# Nanobody mutations against 6-carboxy-5,6,7,8-tetrahydropterin synthase

Target sequence: MRFRSTKTYGHDIGLSCCFRQWRSTSHCKFLHGYALAVHLEFEADDLDARSWVMDFGSLKPVRRWLEQTFDHKTLVAADDPLLSQMQAMDELGLIQLVVLPRVSCEAFADHIFAWVSGWLADQSLSPRIQLAEVHVREHGANAAKALA

Starting nanobody: QVQLVESGGGSVQAGGSLRLSCAASGSTKLLITMGWFRQAPGKEREGVAALSKEIGLTYYANSVKGRFTVSLDNAKNTVYLQMNSLKPEDTALYYCAAASPSVVSRWRGSGWDYWGQGTQVTVSA

Modelled complex:
């Protein structure tokens, strides 16, 4: 028997960010913004003494990390040819810059998956509790998942 | 929890050098960015240098470029600030800081989760 517990950080929590895909030949090469939604699925083969996969109250550090990474941030790929200009805007206080290895809905899902999985290990919650899925949604039409 | 402990501050004449160290302990595996801030009397705290472990990117304030070097010893969870060609205006309390996000978005301390107690650097003419 396996159980999953889900945590959703909906569009309404305001992970309002902007980014671009600099390799695109379309309008995606311009900085554009979304209020991301993030859905996490946690899995265990058993329930604890309270009949839980996990205590949702323990997830405050995960929310804080999501906010620090995405909320009111401009996310830029480390190989973006305009990185120095983005850094200049950050120095002027125009943006709050976050530089990532890759920037896309899929890359965000992967990045979140890696961090949350590391956090579970750091809290000694894994291997009993495993992260099964991260689902990142840009808006109603477009989303991506990272799977275990 | 993460604890940051600075060392290596002191007094030096203008033109001299100092090396600051910041040892991180506790739950350090999730720290991605480490760096240095400073605060002179009567001034706001300002970013000096930072290093992202994930992408190897370093950042320096314009006032210290070419004179200061930030580096990291991952095995010791220790970040260093090598300060050369020191000037009286470098006199400040220097703080180590660390963050979980991949790269720090602002030099004024926004988005940094953990802070040391500071180490004083005094540069006399």
């Amino acid at each position: 028997m396996r159980f999953r517990s889900t945590k959703t950080y909906g569009h309404d929590i305001g992970l309002s960010c902007c980014f671009r895909q600099w390799r695109s030949t379309s309008h995606c090469k311009f900085l554009h913004g979304y209020a991301l939604a993030v859905h996490l699925e946690f899995e265990a083969d058993d329930l604890d003494a309270r009949s839980w996969v996990m205590d949702f109250g323990s997830l405050k550090p995960v929310r804080r990390w999501l906010e620090q990474t995405f909320d009111h941030k401009t996310l830029v790929a480390a190989d973006d040819p305009l990185l120095s200009q983005m850094q200049a805007m950050d120095e002027l206080g125009l943006i709050q810059l976050v530089v990532l290895p890759r920037v896309s809905c899929e890359a965000f899902a992967d990045h979140i998956f890696a961090w949350v999985s590391g956090w579970l290990a750091d809290q000694s919650l894994s291997p009993r509790i495993q992260l099964a899925e991260v689902h990142v949604r840009e808006h109603g039409a477009n989303a991506a998942k990272a799977l275990a | 929890q993460v604890q940051l402990v600075e060392s290596g501050g002191g007094s030096v004449q203008a033109g001299g050098s100092l090396r600051l160290s910041c040892a991180a302990s506790g739950s350090t595996k999730l720290l991605i960015t480490m760096g240095w801030f400073r605060q002179a009397p009567g001034k706001e705290r300002e970013g000096v240098a930072a290093l992202s472990k994930e992408i190897g990117l370093t950042y320096y304030a314009n006032s210290v470029k070419g004179r200061f070097t930030v580096s990291l010893d991952n095995a010791k969870n220790t970040v260093y600030l090598q300060m050369n060609s020191l000037k009286p205006e470098d006199t400040a309390l220097y703080y180590c800081a660390a963050a979980s996000p991949s790269v720090v978005s602002r030099w004024r301390g926004s988005g940094w989760d953990y802070w040391g107690q500071g180490t004083q650097v005094t540069v006399s003419a």

The site on 6-carboxy-5,6,7,8-tetrahydropterin synthase comprised a strand running from Gln96 to Leu100, nearby loops, and helical surfaces bearing Trp65 and Gln68, Gln87 and Glu91, and Trp115 and Asp122. Numbering is sequential along each chain, rather than following an antibody scheme.

All structures and changes in binding described here were predicted, not measured. Each trial mutated the best design so far, called the reference, and was compared with it.

## I32N

With I32N, the binder's predicted affinity rose, and the mutant became the reference. Neither isoleucine nor asparagine at this CDR1 position made lasting contact with the target, and binder Ser105 and Arg106 lost their contacts with the target strand. The contacts did not explain the gain.

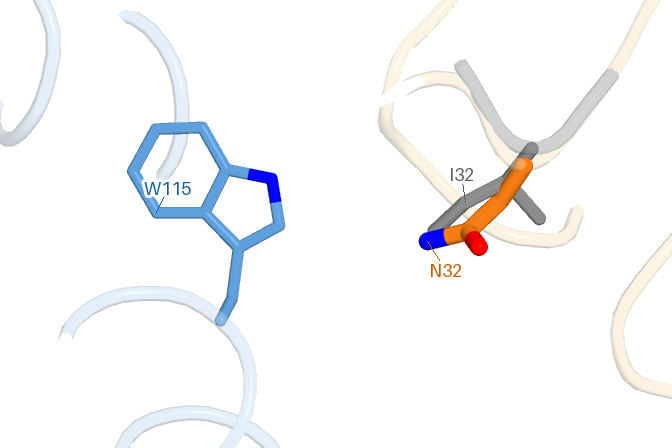
I32N near target Trp115, with the old side chain gray, the new one orange and the target blue. The close-ups each come from a single predicted structure, whose polar contacts are dashed; the description keeps to bonds found in a majority of the models.

## L57V + S100F + P101F

Put simply, L57V + S100F + P101F made the modelled binder stick less tightly, and the set was dropped. In CDR2, Val57 lost leucine's contacts with target Leu83 and Val99. In CDR3, Phe100 lay against target Trp115, Gly118 and Asp122, while Phe101 left Gln68 for Trp65, His111 and Trp115. The pose shifted, and binder Ser27 and Leu30 lost hold of target Asp122. The rings may have displaced CDR1, although no mutation was isolated.

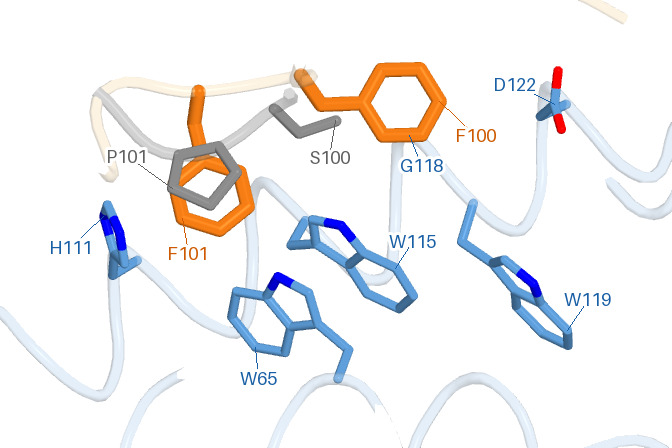
S100F and P101F near target Trp65, His111, Trp115 and Asp122, with the old binder laid onto the new pose.

## P101V

The computed result for P101V was tighter binding, and it was carried forward. Valine kept proline's contact with target Gln68 and also reached Val98. A small branched hydrocarbon plausibly suited this spot between helix and strand, even though binder Leu57 lost touch with target Val99.

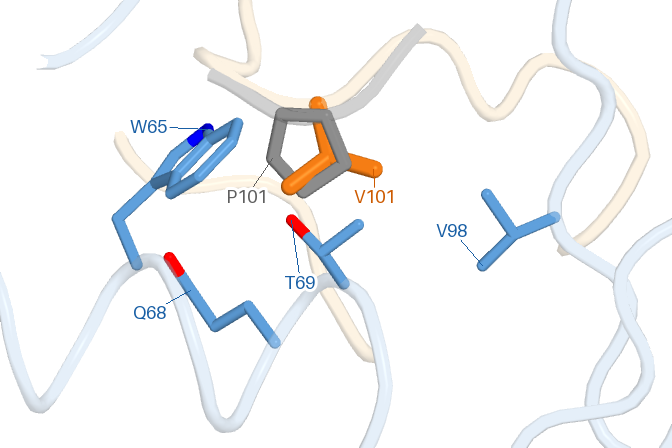
P101V among target Trp65, Gln68, Thr69 and Val98.

## E54L + S100P + G111D

Taken together, E54L + S100P + G111D appeared to favor binding in the model, and all were kept. Binder Leu54 retained glutamate's contact with target Pro101 and added His111. Where serine had only skimmed the surface, binder Pro100 settled against target Trp65 and Gln68, its backbone hydrogen-bonding to Trp65. Binder Asp111, like glycine, only grazed target Gln68. Binder Ser102 also gained a hydrogen bond to the target's Val99 backbone. Better nonpolar contact and a stiffer CDR3 were plausible causes, but could not be separated.

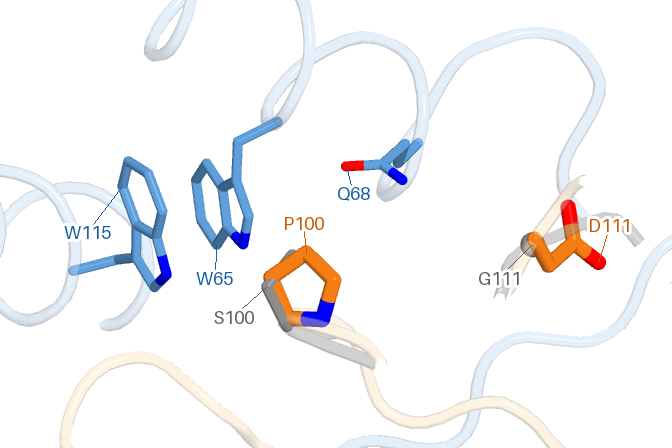
S100P and G111D near target Trp65, Gln68 and Trp115.

## G109L

With G109L, predicted affinity stayed about where it was, and the reference stood. This CDR3 position held no lasting target contact with either residue, so the added hydrocarbon apparently had nothing to bury against. Binder Leu30 lost its packing against target Trp115 without evident cost.

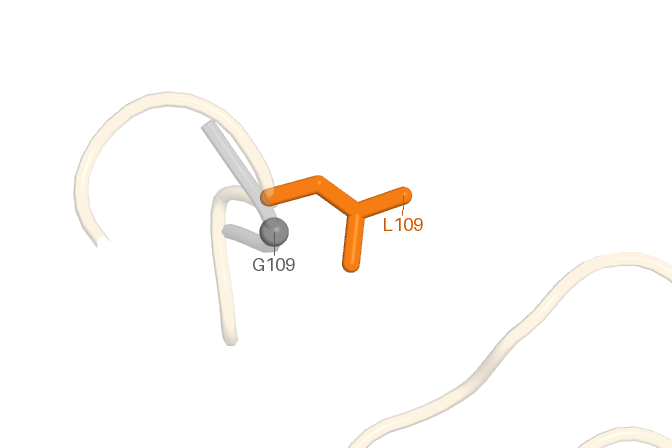
G109L, with no target residue close enough to be drawn.

## S27D + P100S + S105L

S27D + P100S + S105L made the modelled binder hold less tightly and was set aside. Binder Ser27 had hydrogen-bonded to target Asp122, whereas aspartate put a like charge beside it. Binder Ser100 kept the backbone bond to target Trp65 and bonded to Gln68, but lacked proline's packing. Binder Leu105 traded a hydrogen bond to target Asp90 for contacts with Leu83, Gln87 and Leu97. Charge repulsion was a likely contributor, though it was not tested alone.

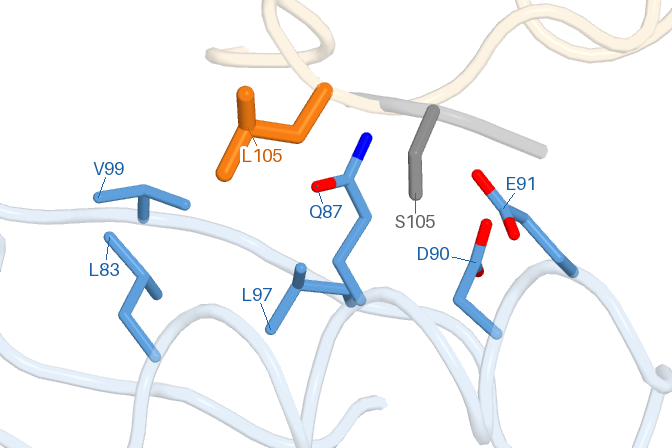
S105L among target Leu83, Gln87, Asp90, Glu91, Leu97 and Val99.

## S102D + D111V

Weaker binding was computed for S102D + D111V, and neither mutation was kept. Binder Ser102 had hydrogen-bonded to the backbone of target Val99, while aspartate merely brushed Val98 and Val99. Binder position 111 remained marginal to target Gln68. The lost bond seemed the likelier cause: unlike a hydroxyl, a carboxylate cannot donate a hydrogen bond, and it is costly to bury.

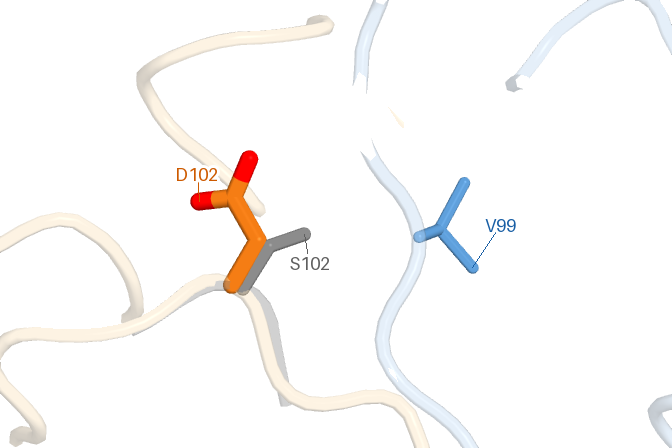
S102D beside target Val99.

## L30Y + S102T + D113T

As a set, L30Y + S102T + D113T appeared to disfavor predicted binding strongly and was discarded. The mutant could not be placed reliably on the target, so its contacts were unknown. In the reference, binder Leu30 had nestled against target Trp115, Gly118, Trp119 and Asp122, and binder Ser102 had bonded to the strand. Binder Asp113 had formed a salt bridge with target Arg64 and a hydrogen bond with Gln68. Disturbing these separate anchors together left the cause unresolved.

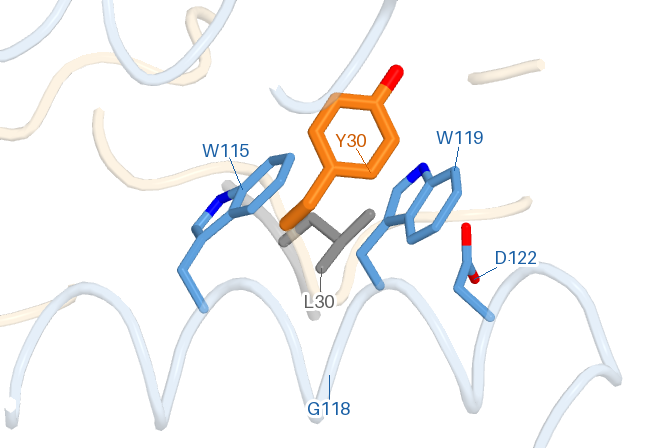
L30Y with target Trp115, Gly118, Trp119 and Asp122.

## V103I + R106S

With V103I + R106S, predicted affinity rose, giving a new reference. Binder Ile103 lightly touched target Leu97 and Val98, which valine had not steadily reached. Binder Ser106 gave up arginine's packing and backbone hydrogen bond with target Asp90. The clearer gains lay elsewhere: binder Tyr59 hydrogen-bonded to target Glu91, and binder Val101 rested against target Val98. The pair may have helped the loops seat better.

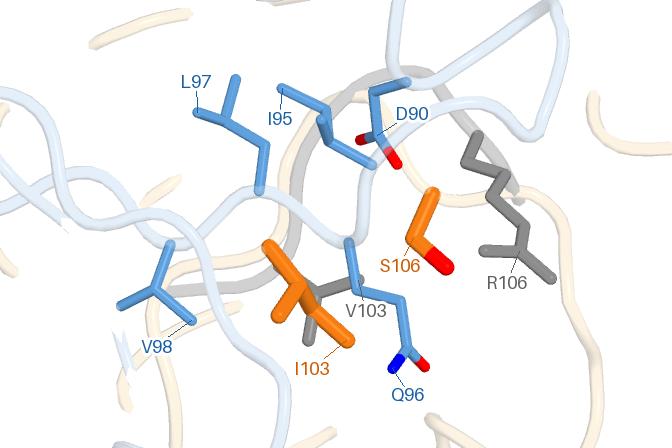
V103I and R106S near target Asp90, Ile95, Gln96, Leu97 and Val98.

## S102A

Put simply, S102A loosened the binder's predicted grip, so serine stayed. Alanine preserved the backbone-to-backbone hydrogen bond with target Val99 but lacked the hydroxyl that also bonded to that backbone. Binder Tyr59 lost target Glu91 as well. This lone mutation suggested that the hydroxyl helped secure CDR3 to the strand.

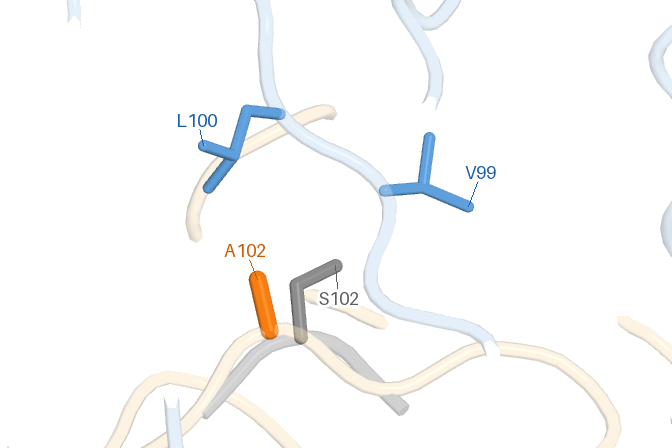
S102A beside target Val99 and Leu100.

## S105Y

Binding was computed to be essentially unaltered by S105Y, which was not adopted. Tyrosine spread over target Leu83, Gln87, Leu97 and Val99 but gave up serine's hydrogen bond to Asp90. Binder Tyr59 switched its hydrogen bond from target Glu91 to Gln87. The extra packing seemed only to offset the lost polar contacts.

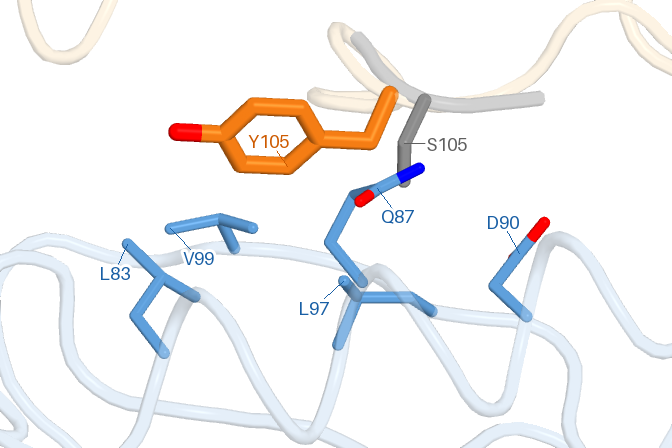
S105Y among target Leu83, Gln87, Asp90, Leu97 and Val99.

## L30K

Taken on its own, L30K appeared to disfavor binding strongly in the model, and leucine stayed. Lysine kept contact with target Trp115 and added a backbone hydrogen bond to Asp122, but formed no salt bridge and lost Gly118 and Trp119. Binder Ser27 also lost its hydrogen bond to target Asp122. Despite the nearby acid, this patch seemed to need a snug nonpolar side chain.

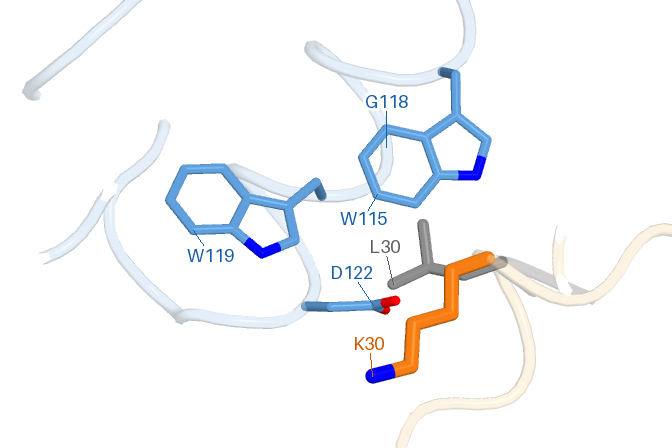
L30K against target Trp115, Gly118, Trp119 and Asp122.

## L54T + S102D + D111V

With L54T + S102D + D111V, predicted affinity fell sharply, and the reference was retained. Binder Thr54 lost leucine's contacts with target Pro101 and His111. Binder Asp102 lay against target Leu100, its hydrogen bonds to Val99 gone, and binder position 111 stayed peripheral. The drop exceeded that for S102D + D111V earlier, hinting that Leu54 mattered, although the reference had changed in between.

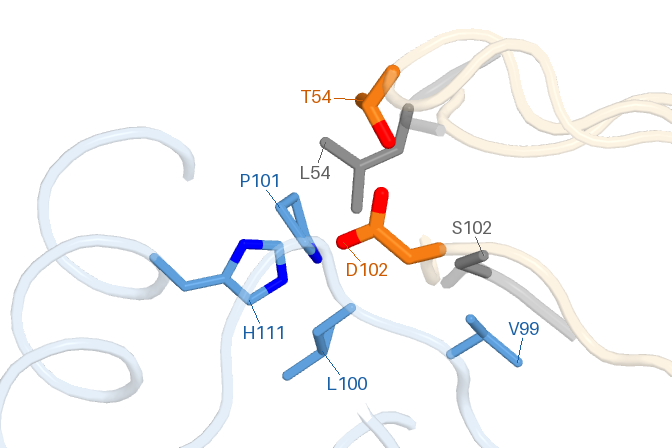
L54T and S102D near target Val99, Leu100, Pro101 and His111.

## L30P

L30P made the modelled binder stick less tightly and was dropped. Proline kept the backbone hydrogen bond to target Trp115 and the contacts with Trp115 and Asp122, but did not reach Gly118 or Trp119. Nonpolar character alone was apparently insufficient without leucine's reach.

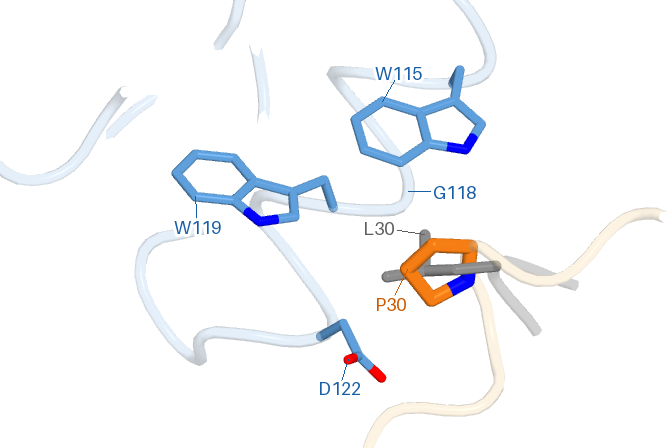
L30P against target Trp115, Gly118, Trp119 and Asp122.

## L30F + Y59V

Much weaker binding was computed for L30F + Y59V, and the pair was rejected. Binder Phe30 retained target Trp115 and Asp122 but missed Gly118 and Trp119, suggesting that shape mattered as well as size. Binder Val59 lost tyrosine's hydrogen bond to target Glu91 and scarcely reached Gln87. Either mutation could have driven the decline.

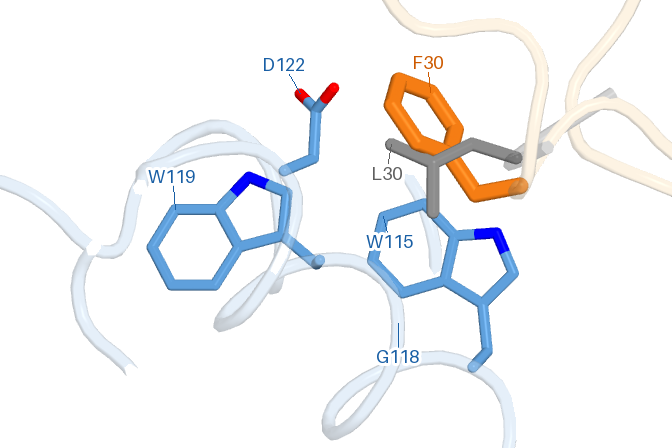
L30F against target Trp115, Gly118, Trp119 and Asp122.

## T33A + I55T

Taken together, T33A + I55T appeared to favor predicted binding, and both were kept. Binder position 33 had no lasting target contact before or after. Binder Thr55 touched the same target residues as isoleucine: Ala78, Val99, Leu100 and Pro101. Nearby, binder Leu57 gained contacts with target Ala78, Leu83 and Val99. The smaller side chains may have let CDR2 settle closer, though neither was tested alone.

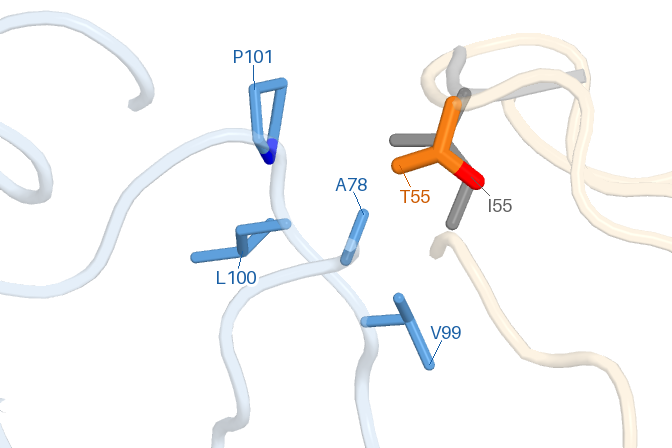
I55T among target Ala78, Val99, Leu100 and Pro101.

## The design and its interface

That last reference was the best overall. It carried I32N + T33A + E54L + I55T + S100P + P101V + V103I + R106S + G111D and was predicted to bind far better than the starting nanobody, with a confidently modelled interface.

Final sequence: QVQLVESGGGSVQAGGSLRLSCAASGSTKLLNAMGWFRQAPGKEREGVAALSKLTGLTYYANSVKGRFTVSLDNAKNTVYLQMNSLKPEDTALYYCAAAPVSIVSSWRGSDWDYWGQGTQVTVSA

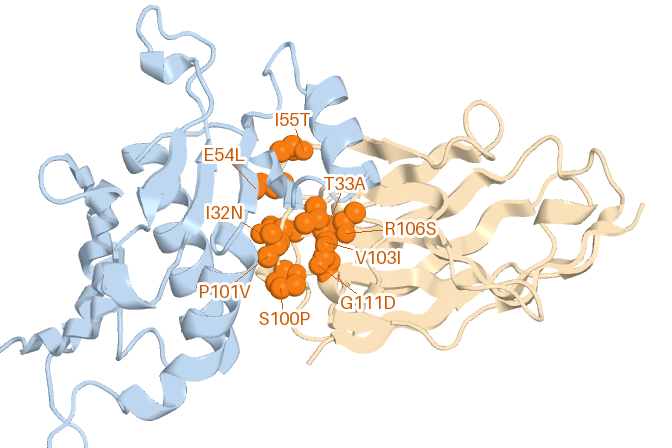
The whole final complex, with the target pale blue, the binder pale orange and side chains that differ from the start as orange spheres.

The predictions favored leucine at binder position 30, covering target Trp115, Gly118 and Trp119, with Ser27 hydrogen-bonding to target Asp122. In CDR2, they favored Leu54, a compact Thr55 and Leu57 over the largely nonpolar target surface of Ala78, Leu83 and Val99 through Pro101. Binder Tyr59 supplied the length and hydroxyl to reach target Glu91.

In CDR3, they favored compact nonpolar residues, Pro100 against target Trp65 and Val101 against target Val98, followed by Ser102 bonding to the target's Val99 backbone. Polar contacts completed the interface: binder Ser105 and Arg108 with target Asp90, binder Trp107 with target Glu91, and binder Asp113 with target Arg64 and Gln68.

The clearest things to avoid were replacing binder Leu30 and removing the Ser102 hydroxyl. Combined mutations also argued, less directly, against an acid at binder position 27, aromatic rings at 100 and 101, and shorter side chains at 54, 57 or 59. Extra bulk at 105 or 109 brought no predicted benefit.